The target is a DUF2750 domain-containing protein from Acinetobacter.

Target sequence: MLILGKLKNNHTFWNVDYMEVTLDQVRSVFEDVRQNRMTREEASVWAFSVISASDNDSLTLIPNEKKDKVWKGIEFLGGIDLIGIPDGYLFNEEDIIIAMTELI

Starting nanobody, numbered sequentially along the chain: EVQLVESGGGLVQPGGSLTLSCAASGFTGSLVVMAWYRQAPGKKRELVAGVMQDEFTRYMDSVKGRFTISRDNAKNSVYLQMNSLRAEDTAVYYCAAYVFLSSGGHDLYWGQGTLVTVSS

Structure prediction before any mutation:
């Protein structure tokens, strides 16, 4: 259980992230990456903090009727810094645009 | 310990077909991307196809229409259906998985590779 993995140090405050993530926030992260205001690694780290919150049942996706779009965007961002071969990232700038158009 | 186990490589005639399989195990966490890469002798390892989620896929241009990547999240497995094989597809094929561990941390993990030889 992910909660148990977070409790290994009994004298530390509980650091479970209770998160609300909106579709607008996800779109902002995509745009920040496209505009070089955020690195792909920074976006990936953020996305995996959200995934960790989901694994701990501590995540709400907003609005509820678009939660599948929010989640798909988070998953794409989690992989956005994966290195492709021979040069650079697996997902190029065109892929980011496609994800923004078709996923979120 | 994360393990990726490939299978399905072999010798095939041009125009033939093979299916590669890869299963990931030995972790608790999220498999974000699964992919197939290949490396021919004297060449750099290159992406062949990748899949995030069941439906967001990417292919290198030379394999589009011939290769199909698919993923079974319940089995932590990825498959590569290779049709209409050509001599230039000869390479060692590597499964790769981008894994975020529940214990914290993330990394790209590689299998040992499976050889595909396309020869007339």
């Amino acid at each position: 259980m992910l909660i148990l993995g977070k409790l290994k140090n009994n004298h530390t405050f509980w650091n479970v992230d209770y998160m609300e993530v909106t579709l607008d926030q996800v779109r902002s992260v995509f745009e920040d990456v496209r505009q070089n205001r955020m690195t792909r690694e920074e976006a990936s780290v953020w996305a995996f903090s959200v995934i960790s919150a989901s694994d701990n049942d501590s995540l709400t996706l907003i609005p509820n009727e678009k939660k599948d779009k929010v989640w798909k965007g988070i998953e794409f961002l989690g992989g956005i810094d994966l290195i492709g071969i021979p040069d650079g990232y697996l997902f190029n700038e065109e892929d980011i645009i496609i994800a923004m158009t078709e996923l979120i | 310990e994360v393990q990726l186990v490939e299978s399905g490589g072999g010798l095939v005639q041009p125009g033939g077909s093979l299916t590669l399989s890869c299963a990931a195990s030995g972790f608790t966490g999220s498999l974000v991307v699964m992919a197939w890469y290949r490396q021919a002798p004297g060449k750099k390892r290159e992406l062949v196809a990748g899949v995030m989620q069941d439906e967001f896929t990417r292919y290198m241009d030379s394999v589009k229409g011939r290769f199909t990547i698919s993923r079974d999240n319940a089995k932590n497995s990825v498959y590569l259906q290779m049709n209409s094989l050509r001599a230039e597809d000869t390479a060692v094929y590597y499964c790769a998985a981008y894994v975020f561990l529940s214990s914290g941390g993330h990394d790209l993990y590689w299998g040992q590779g499976t050889l595909v030889t396309v020869s007339s």

All structures and binding effects described here are computed rather than measured.

## Mutant 1: Y98L and F100Y

With Y98L and F100Y, both in CDR3, the modelled complex seems more loosely bound than the starting one. Before the swaps, binder Tyr98 lies against target Gly79 and Leu82 and hydrogen-bonds to Asp81, while binder Phe100 rests on target Phe48. The mutant cannot be placed reliably on the target, so its contacts are unknown, and neither swap can be blamed alone.

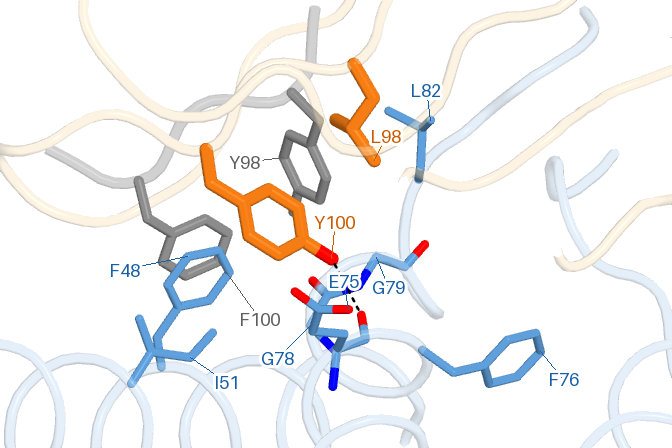
Y98L and F100Y near target Phe48, Gly79 and Leu82, with old side chains gray, new ones orange and target residues blue. These views use one predicted model apiece and draw its polar contacts as dashes; only those that persist from model to model count as bonds in the text.

## Mutant 2: R58K

With R58K applied in CDR2, predicted binding is greatly enhanced. Like the arginine, binder Lys58 touches target Asp95 and forms a salt bridge with it, but it adds a hydrogen bond to the backbone of target Leu90. The binder also shifts: its Val33 and Tyr98 reach target Leu90, and Tyr98 trades contact with target Gly79 for a hydrogen bond to the Ile83 backbone. The shorter side chain may allow better seating while preserving the charge pair. R58K is carried forward.

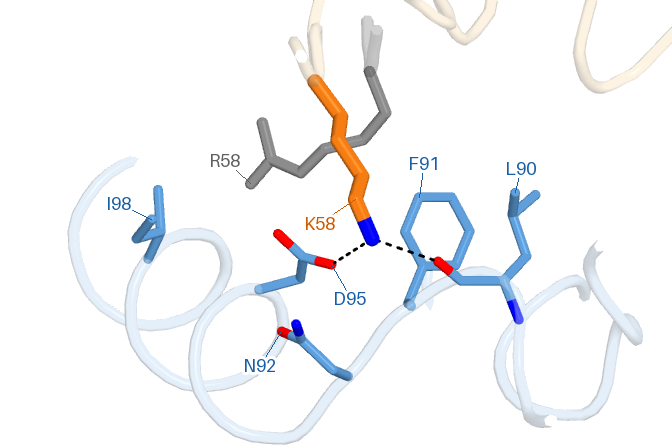
R58K beside target Leu90, Phe91 and Asp95.

## Mutant 3: M52L

The CDR2 variant M52L has far lower predicted affinity than the best design so far. Binder Met52 touches target Phe76 and Phe91, whereas leucine keeps Phe76 and exchanges Phe91 for Leu103. Binder Gln53 gains a hydrogen bond to target Glu75, but binder Val33 leaves target Leu90. In this setting, the branched leucine may reach Phe91 less easily than flexible methionine.

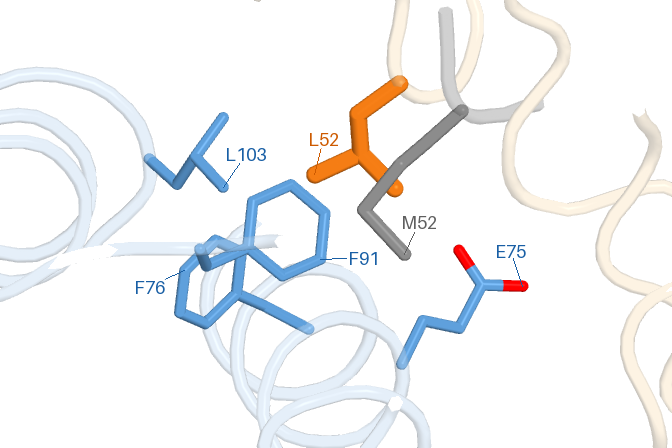
M52L among target Glu75, Phe76, Phe91 and Leu103.

## Mutant 4: F56Y

Under the F56Y swap in CDR2, interaction with the target is predicted to be disfavoured. Binder Phe56 occupies a mostly hydrophobic patch made of target Phe76, Phe91, Asp95, Ile98, Ala99 and Leu103. Tyrosine hydrogen-bonds to Asp95 but otherwise retains only Ile98, and the binder moves. The hydroxyl is probably costly to bury and draws the ring toward a polar partner.

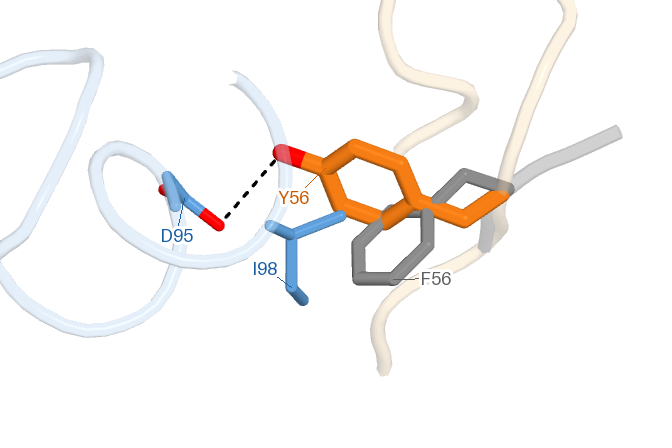
F56Y near target Asp95 and Ile98, with the old binder laid onto the new pose.

## Mutant 5: K58V

Carrying K58V, the binder forms a predicted interaction that roughly matches that of the best design so far. Valine gives up the salt bridge to target Asp95 and the hydrogen bond to the Leu90 backbone, and sits against target Phe91 and Asp95. Nonpolar contact apparently compensates, so a charge is not essential here. The binder keeps Lys58.

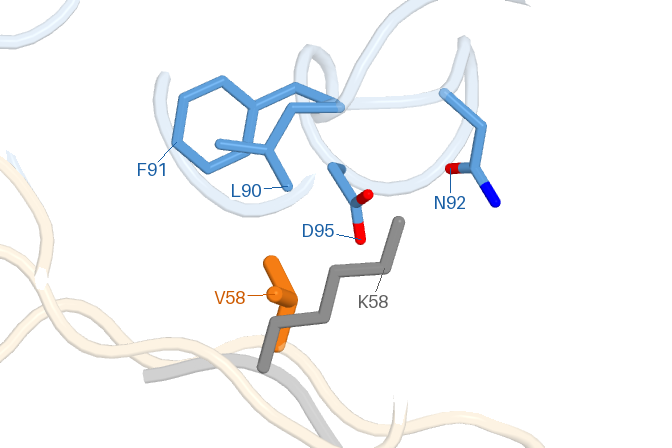
K58V beside target Leu90, Phe91 and Asp95.

## Mutant 6: F56L

F56L in the binder is expected to lower affinity sharply. Leucine touches only target Ile98 and Glu102, losing both aromatic partners, Phe76 and Phe91. The binder shifts, and its Lys58 and Tyr98 lose their hydrogen bonds to the backbone of target Leu90 and Ile83, respectively. New bonds from Tyr98 to the backbone of target Glu75 and Gly79 do not appear to make up for this.

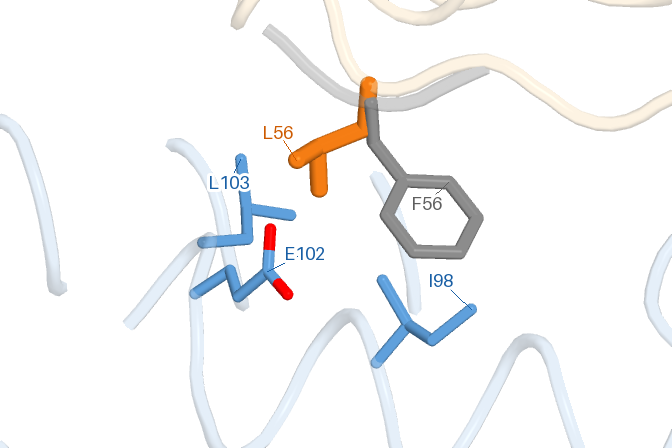
F56L near target Ile98, Glu102 and Leu103, with the old binder superimposed on the new pose.

## Mutant 7: E55V

With E55V in CDR2, the modelled complex seems about as tightly bound. Binder Glu55 forms a salt bridge with target Lys72; valine stays against that lysine and also meets target Glu75. Elsewhere, binder Lys58 gains target Phe91, binder His106 hydrogen-bonds to target Asp81, and binder Phe56 loses target Leu103. The gains and losses seem to cancel, and the swap is not adopted here.

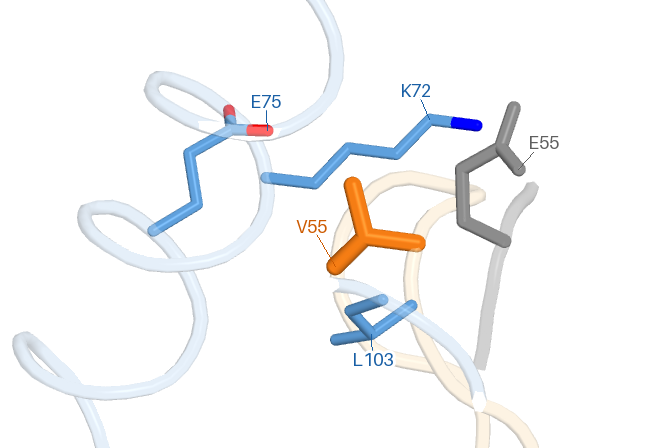
E55V with target Lys72, Glu75 and Leu103.

## Mutant 8: F100R

With F100R applied, binding is predicted to be enhanced. Binder Phe100 touches target Phe48, Gly78, Gly79 and Leu82. Arginine keeps only Phe48 but hydrogen-bonds to target Ser44, while binder Val33 picks up target Leu82. A long side chain with a polar tip may suit this spot because it can lie along a ring and still reach a hydroxyl. F100R joins R58K in the best design so far.

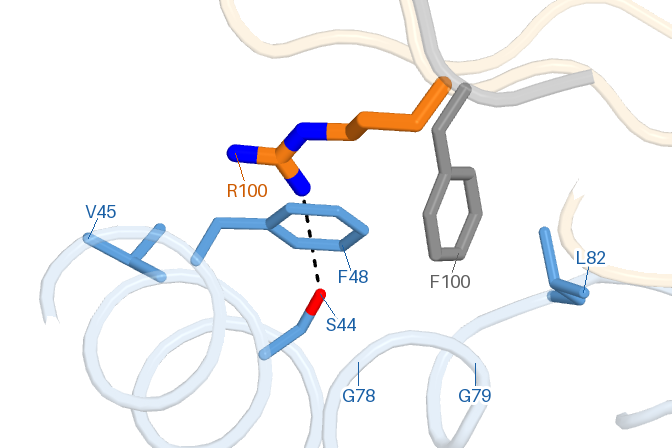
F100R near target Ser44, Phe48 and Leu82.

## Mutant 9: F56L

The F56L variant, now in a binder with Arg100, has much lower computed affinity than the best design so far. Leucine holds on to target Phe76 and Ala99 but loses Phe91, Ile98 and Leu103. Binder His106 gains a hydrogen bond to the backbone of target Gly78. Although hydrophobic, leucine is probably too small to span the patch that the ring covers.

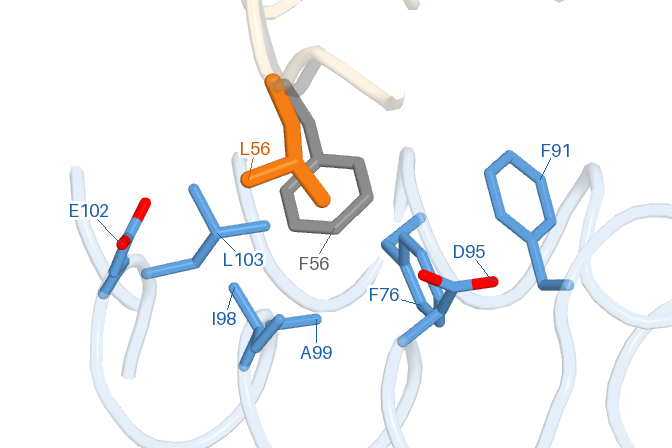
F56L among target Phe76, Phe91, Ile98, Ala99 and Leu103.

## Mutant 10: S30R

Under the S30R swap in CDR1, interaction with the target is predicted to be favoured. Binder Ser30 only grazes target Phe48, whereas arginine extends to target Ile51 and forms a salt bridge with Asp55. CDR2 also gains contacts: binder Met52 with target Gly79, binder Gln53 with target Glu75, and a salt bridge from binder Glu55 to target Lys72. The added reach plausibly engages a stretch of helix that serine cannot. S30R is carried forward.

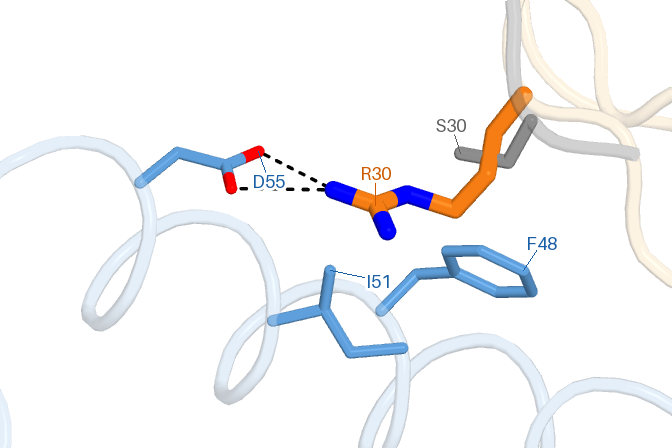
S30R beside target Phe48, Ile51 and Asp55.

## Mutant 11: R30I and Y98L

Carrying R30I and Y98L, the binder forms a predicted interaction far weaker than that of the best design so far. The swaps remove the charge that pairs with target Asp55, along with the tyrosine that rests on target Leu82 and Leu90 and hydrogen-bonds to the Ile83 backbone. No dependable arrangement of the complex emerges. Y98L is shared with mutant 1, which makes it a suspect, but neither mutant isolates it.

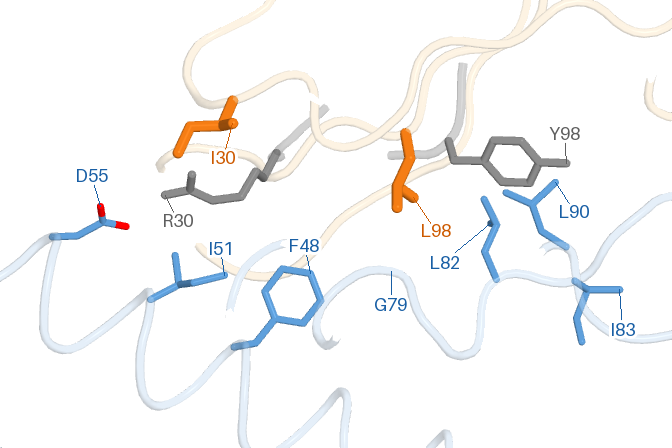
R30I and Y98L with target Ile51, Asp55, Leu82, Ile83 and Leu90.

## Mutant 12: R100Y

R100Y in the binder is expected to lower affinity. Binder Arg100 touches only target Phe48 at this stage. Tyrosine keeps that contact, adds target Gly79 and Leu82, and hydrogen-bonds to Asp81 and the Gly78 backbone. However, binder Met52 loses target Gly79, and binder Tyr98 loses its bond to the target Ile83 backbone. These losses may outweigh the local gains.

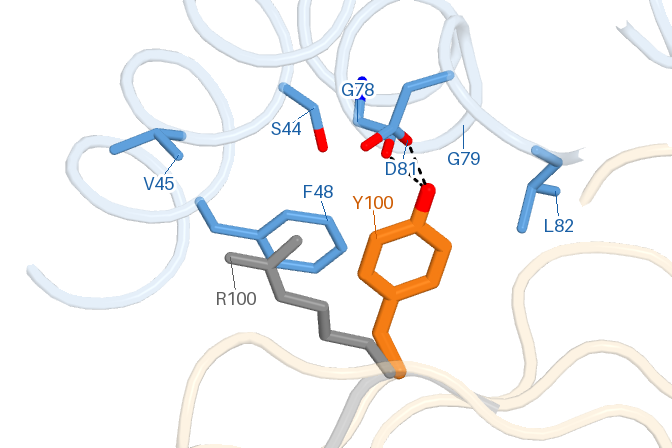
R100Y near target Phe48, Gly78, Asp81 and Leu82.

## Mutant 13: M52V and F56I

With M52V and F56I, the modelled complex seems much more loosely bound. Binder position 52 keeps target Phe91 but loses Phe76 and Gly79, and position 56 retains only target Phe76 and Leu103. Two smaller, beta-branched side chains probably leave the hydrophobic patch underfilled, though their separate effects are unknown.

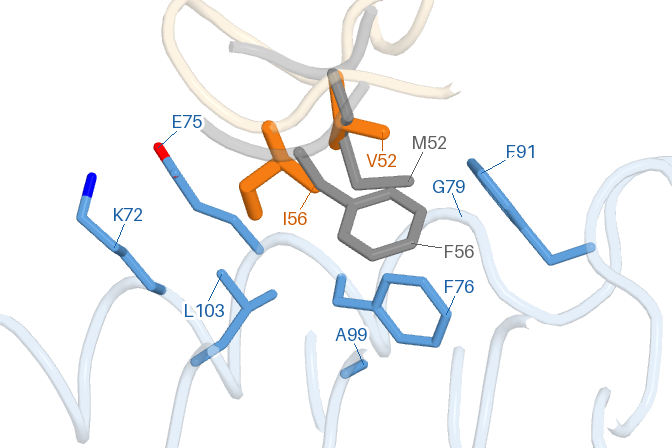
M52V and F56I among target Phe76, Gly79, Phe91 and Leu103.

## Mutant 14: K58Y

With K58Y applied, predicted binding is greatly reduced. Tyrosine only brushes target Asp95, without the salt bridge or the hydrogen bond to the Leu90 backbone, and binder Val33 loses target Phe91. Valine also lacks these polar bonds yet is tolerated, so the likelier problem is that the bulky ring supplies no close packing in their place.

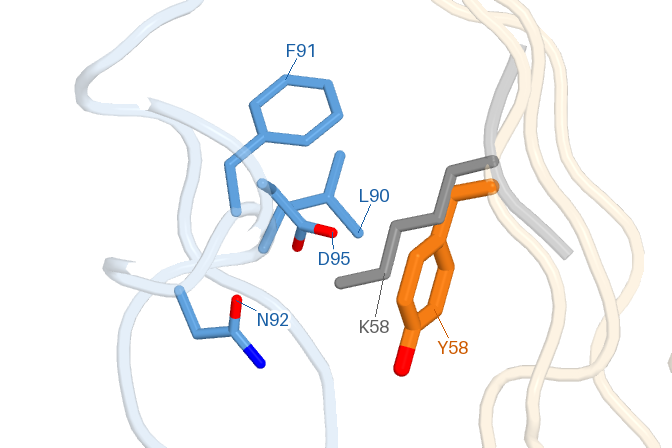
K58Y beside target Leu90, Phe91 and Asp95.

## Mutant 15: R30F

The R30F variant has a predicted affinity similar to that of the best design so far. Phenylalanine keeps target Ile51 and replaces the Asp55 salt bridge with contact to target Phe48. Binder Val32 and Asp54 gain contacts, while binder Met52, Gln53 and Glu55 give some up. Reaching this target helix may matter more than carrying a charge. The binder keeps Arg30.

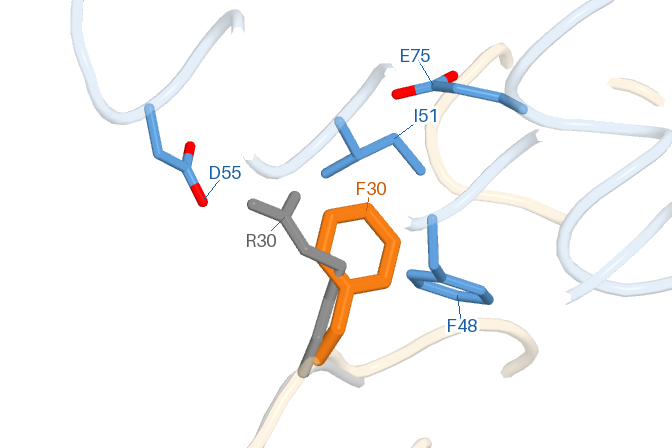
R30F near target Phe48, Ile51 and Asp55.

## Mutant 16: F56L

Under the F56L swap, this time in a binder that also has Arg30, interaction is predicted to be disfavoured. Of the broad patch beneath the ring, leucine reaches only target Phe76. The penalty is milder than before, but it again suggests that leucine cannot cover enough of this surface.

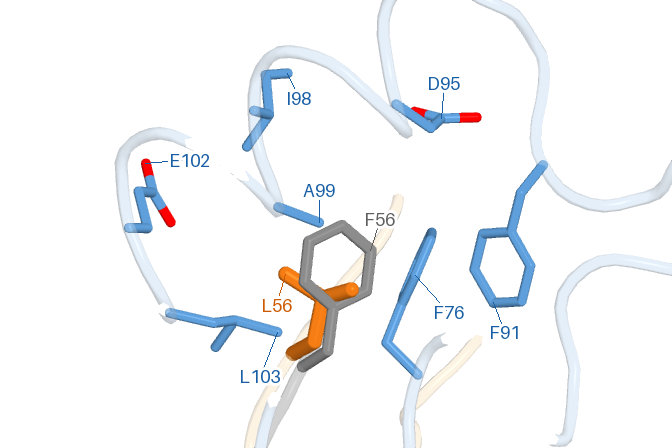
F56L with target Phe76, Phe91, Ile98 and Leu103.

## Mutant 17: V33W

Carrying V33W in CDR1, the binder forms a modelled interaction about equal to that of the best design so far. Tryptophan touches the same target residues as valine: Leu82, Leu90 and Phe91. Binder Leu47 and Tyr98 lose target Leu90, Tyr98 settles against target Ile83, and binder Asp54 replaces Gln53 at target Glu75. The extra bulk seems only to redistribute contacts, and the binder keeps Val33.

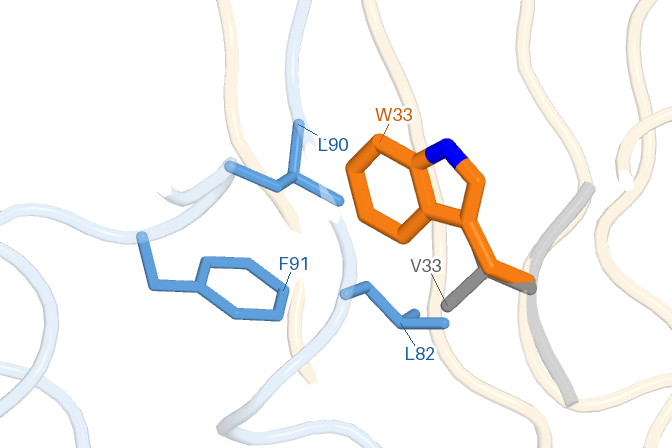
V33W against target Leu82, Leu90 and Phe91.

## Mutant 18: M52L and E55V

M52L and E55V together in the binder are expected to raise affinity. Binder Leu52 keeps target Phe76 and Phe91 and exchanges Gly79 for Glu75. Binder Val55 gives up the salt bridge but lies against target Lys72 and Glu75, while binder Phe56 loses target Leu103.

In earlier designs, M52L alone is predicted to be very harmful and E55V alone about neutral. Here leucine retains target Phe91, which may account for part of the difference, but the contacts do not show whether E55V or the intervening S30R and F100R make that possible. Both swaps are kept.

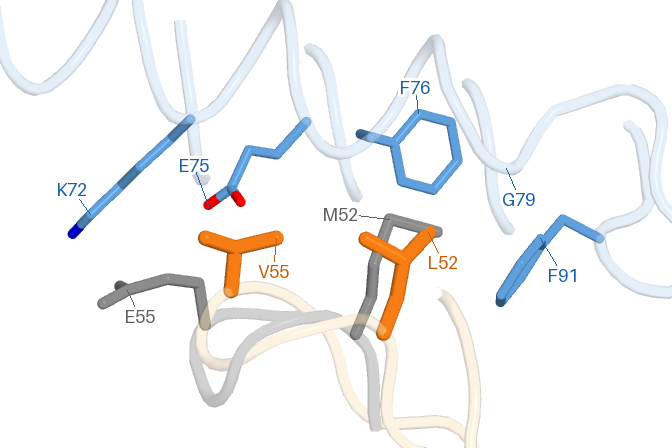
M52L and E55V near target Lys72, Glu75, Phe76 and Phe91.

## The best design overall

Mutant 18 is the best design overall. It carries S30R, M52L, E55V, R58K and F100R, has a confidently modelled interface, and is predicted to bind far better than the starting nanobody.

Final sequence: EVQLVESGGGLVQPGGSLTLSCAASGFTGRLVVMAWYRQAPGKKRELVAGVLQDVFTKYMDSVKGRFTISRDNAKNSVYLQMNSLRAEDTAVYYCAAYVRLSSGGHDLYWGQGTLVTVSS

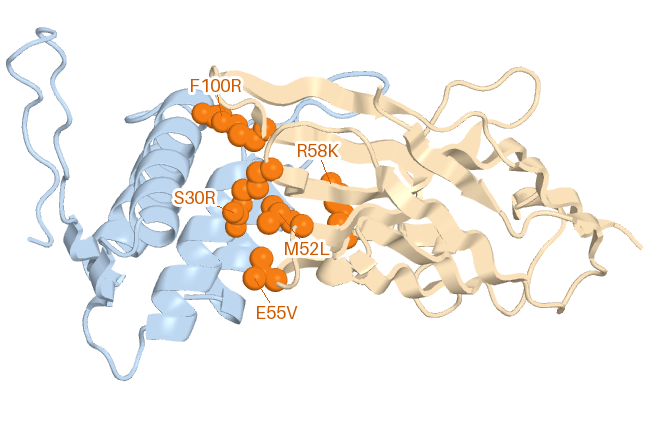
The whole final complex, with the target pale blue, the binder pale orange and side chains that differ from the start as orange spheres.

## What this target wants from a binder

The predictions most consistently favour phenylalanine at binder position 56, spread over target Phe76, Phe91, Ile98 and Ala99. Beside it, position 52 suits a hydrophobic side chain that reaches both target rings: methionine, or leucine in the final setting with Val55. At binder position 58 they favour lysine, which links target Asp95 and the Leu90 backbone, although compact valine does about as well.

Binder Tyr98 lies on target Leu82 and Leu90 and hydrogen-bonds to the Ile83 backbone. It appears worth keeping, though the evidence comes only from double swaps. Binder position 33 shares that hydrophobic surface and accepts valine or tryptophan.

Along the target helix bearing Phe48 and Ile51, the predictions favour arginine at binder position 100 and a large side chain, arginine or phenylalanine, at position 30. The arginines' bonds to target Ser44 and Asp55 are absent from the final model, so those bonds may not be the source of the benefit.

The predictions argue against leucine or tyrosine at binder position 56, shrinking 52 and 56 together, arginine or tyrosine at 58, and phenylalanine or tyrosine at 100. They also favour judging a swap in context, since extra local contacts can cost others nearby, and a swap that is harmful in one design can be part of an improvement in another.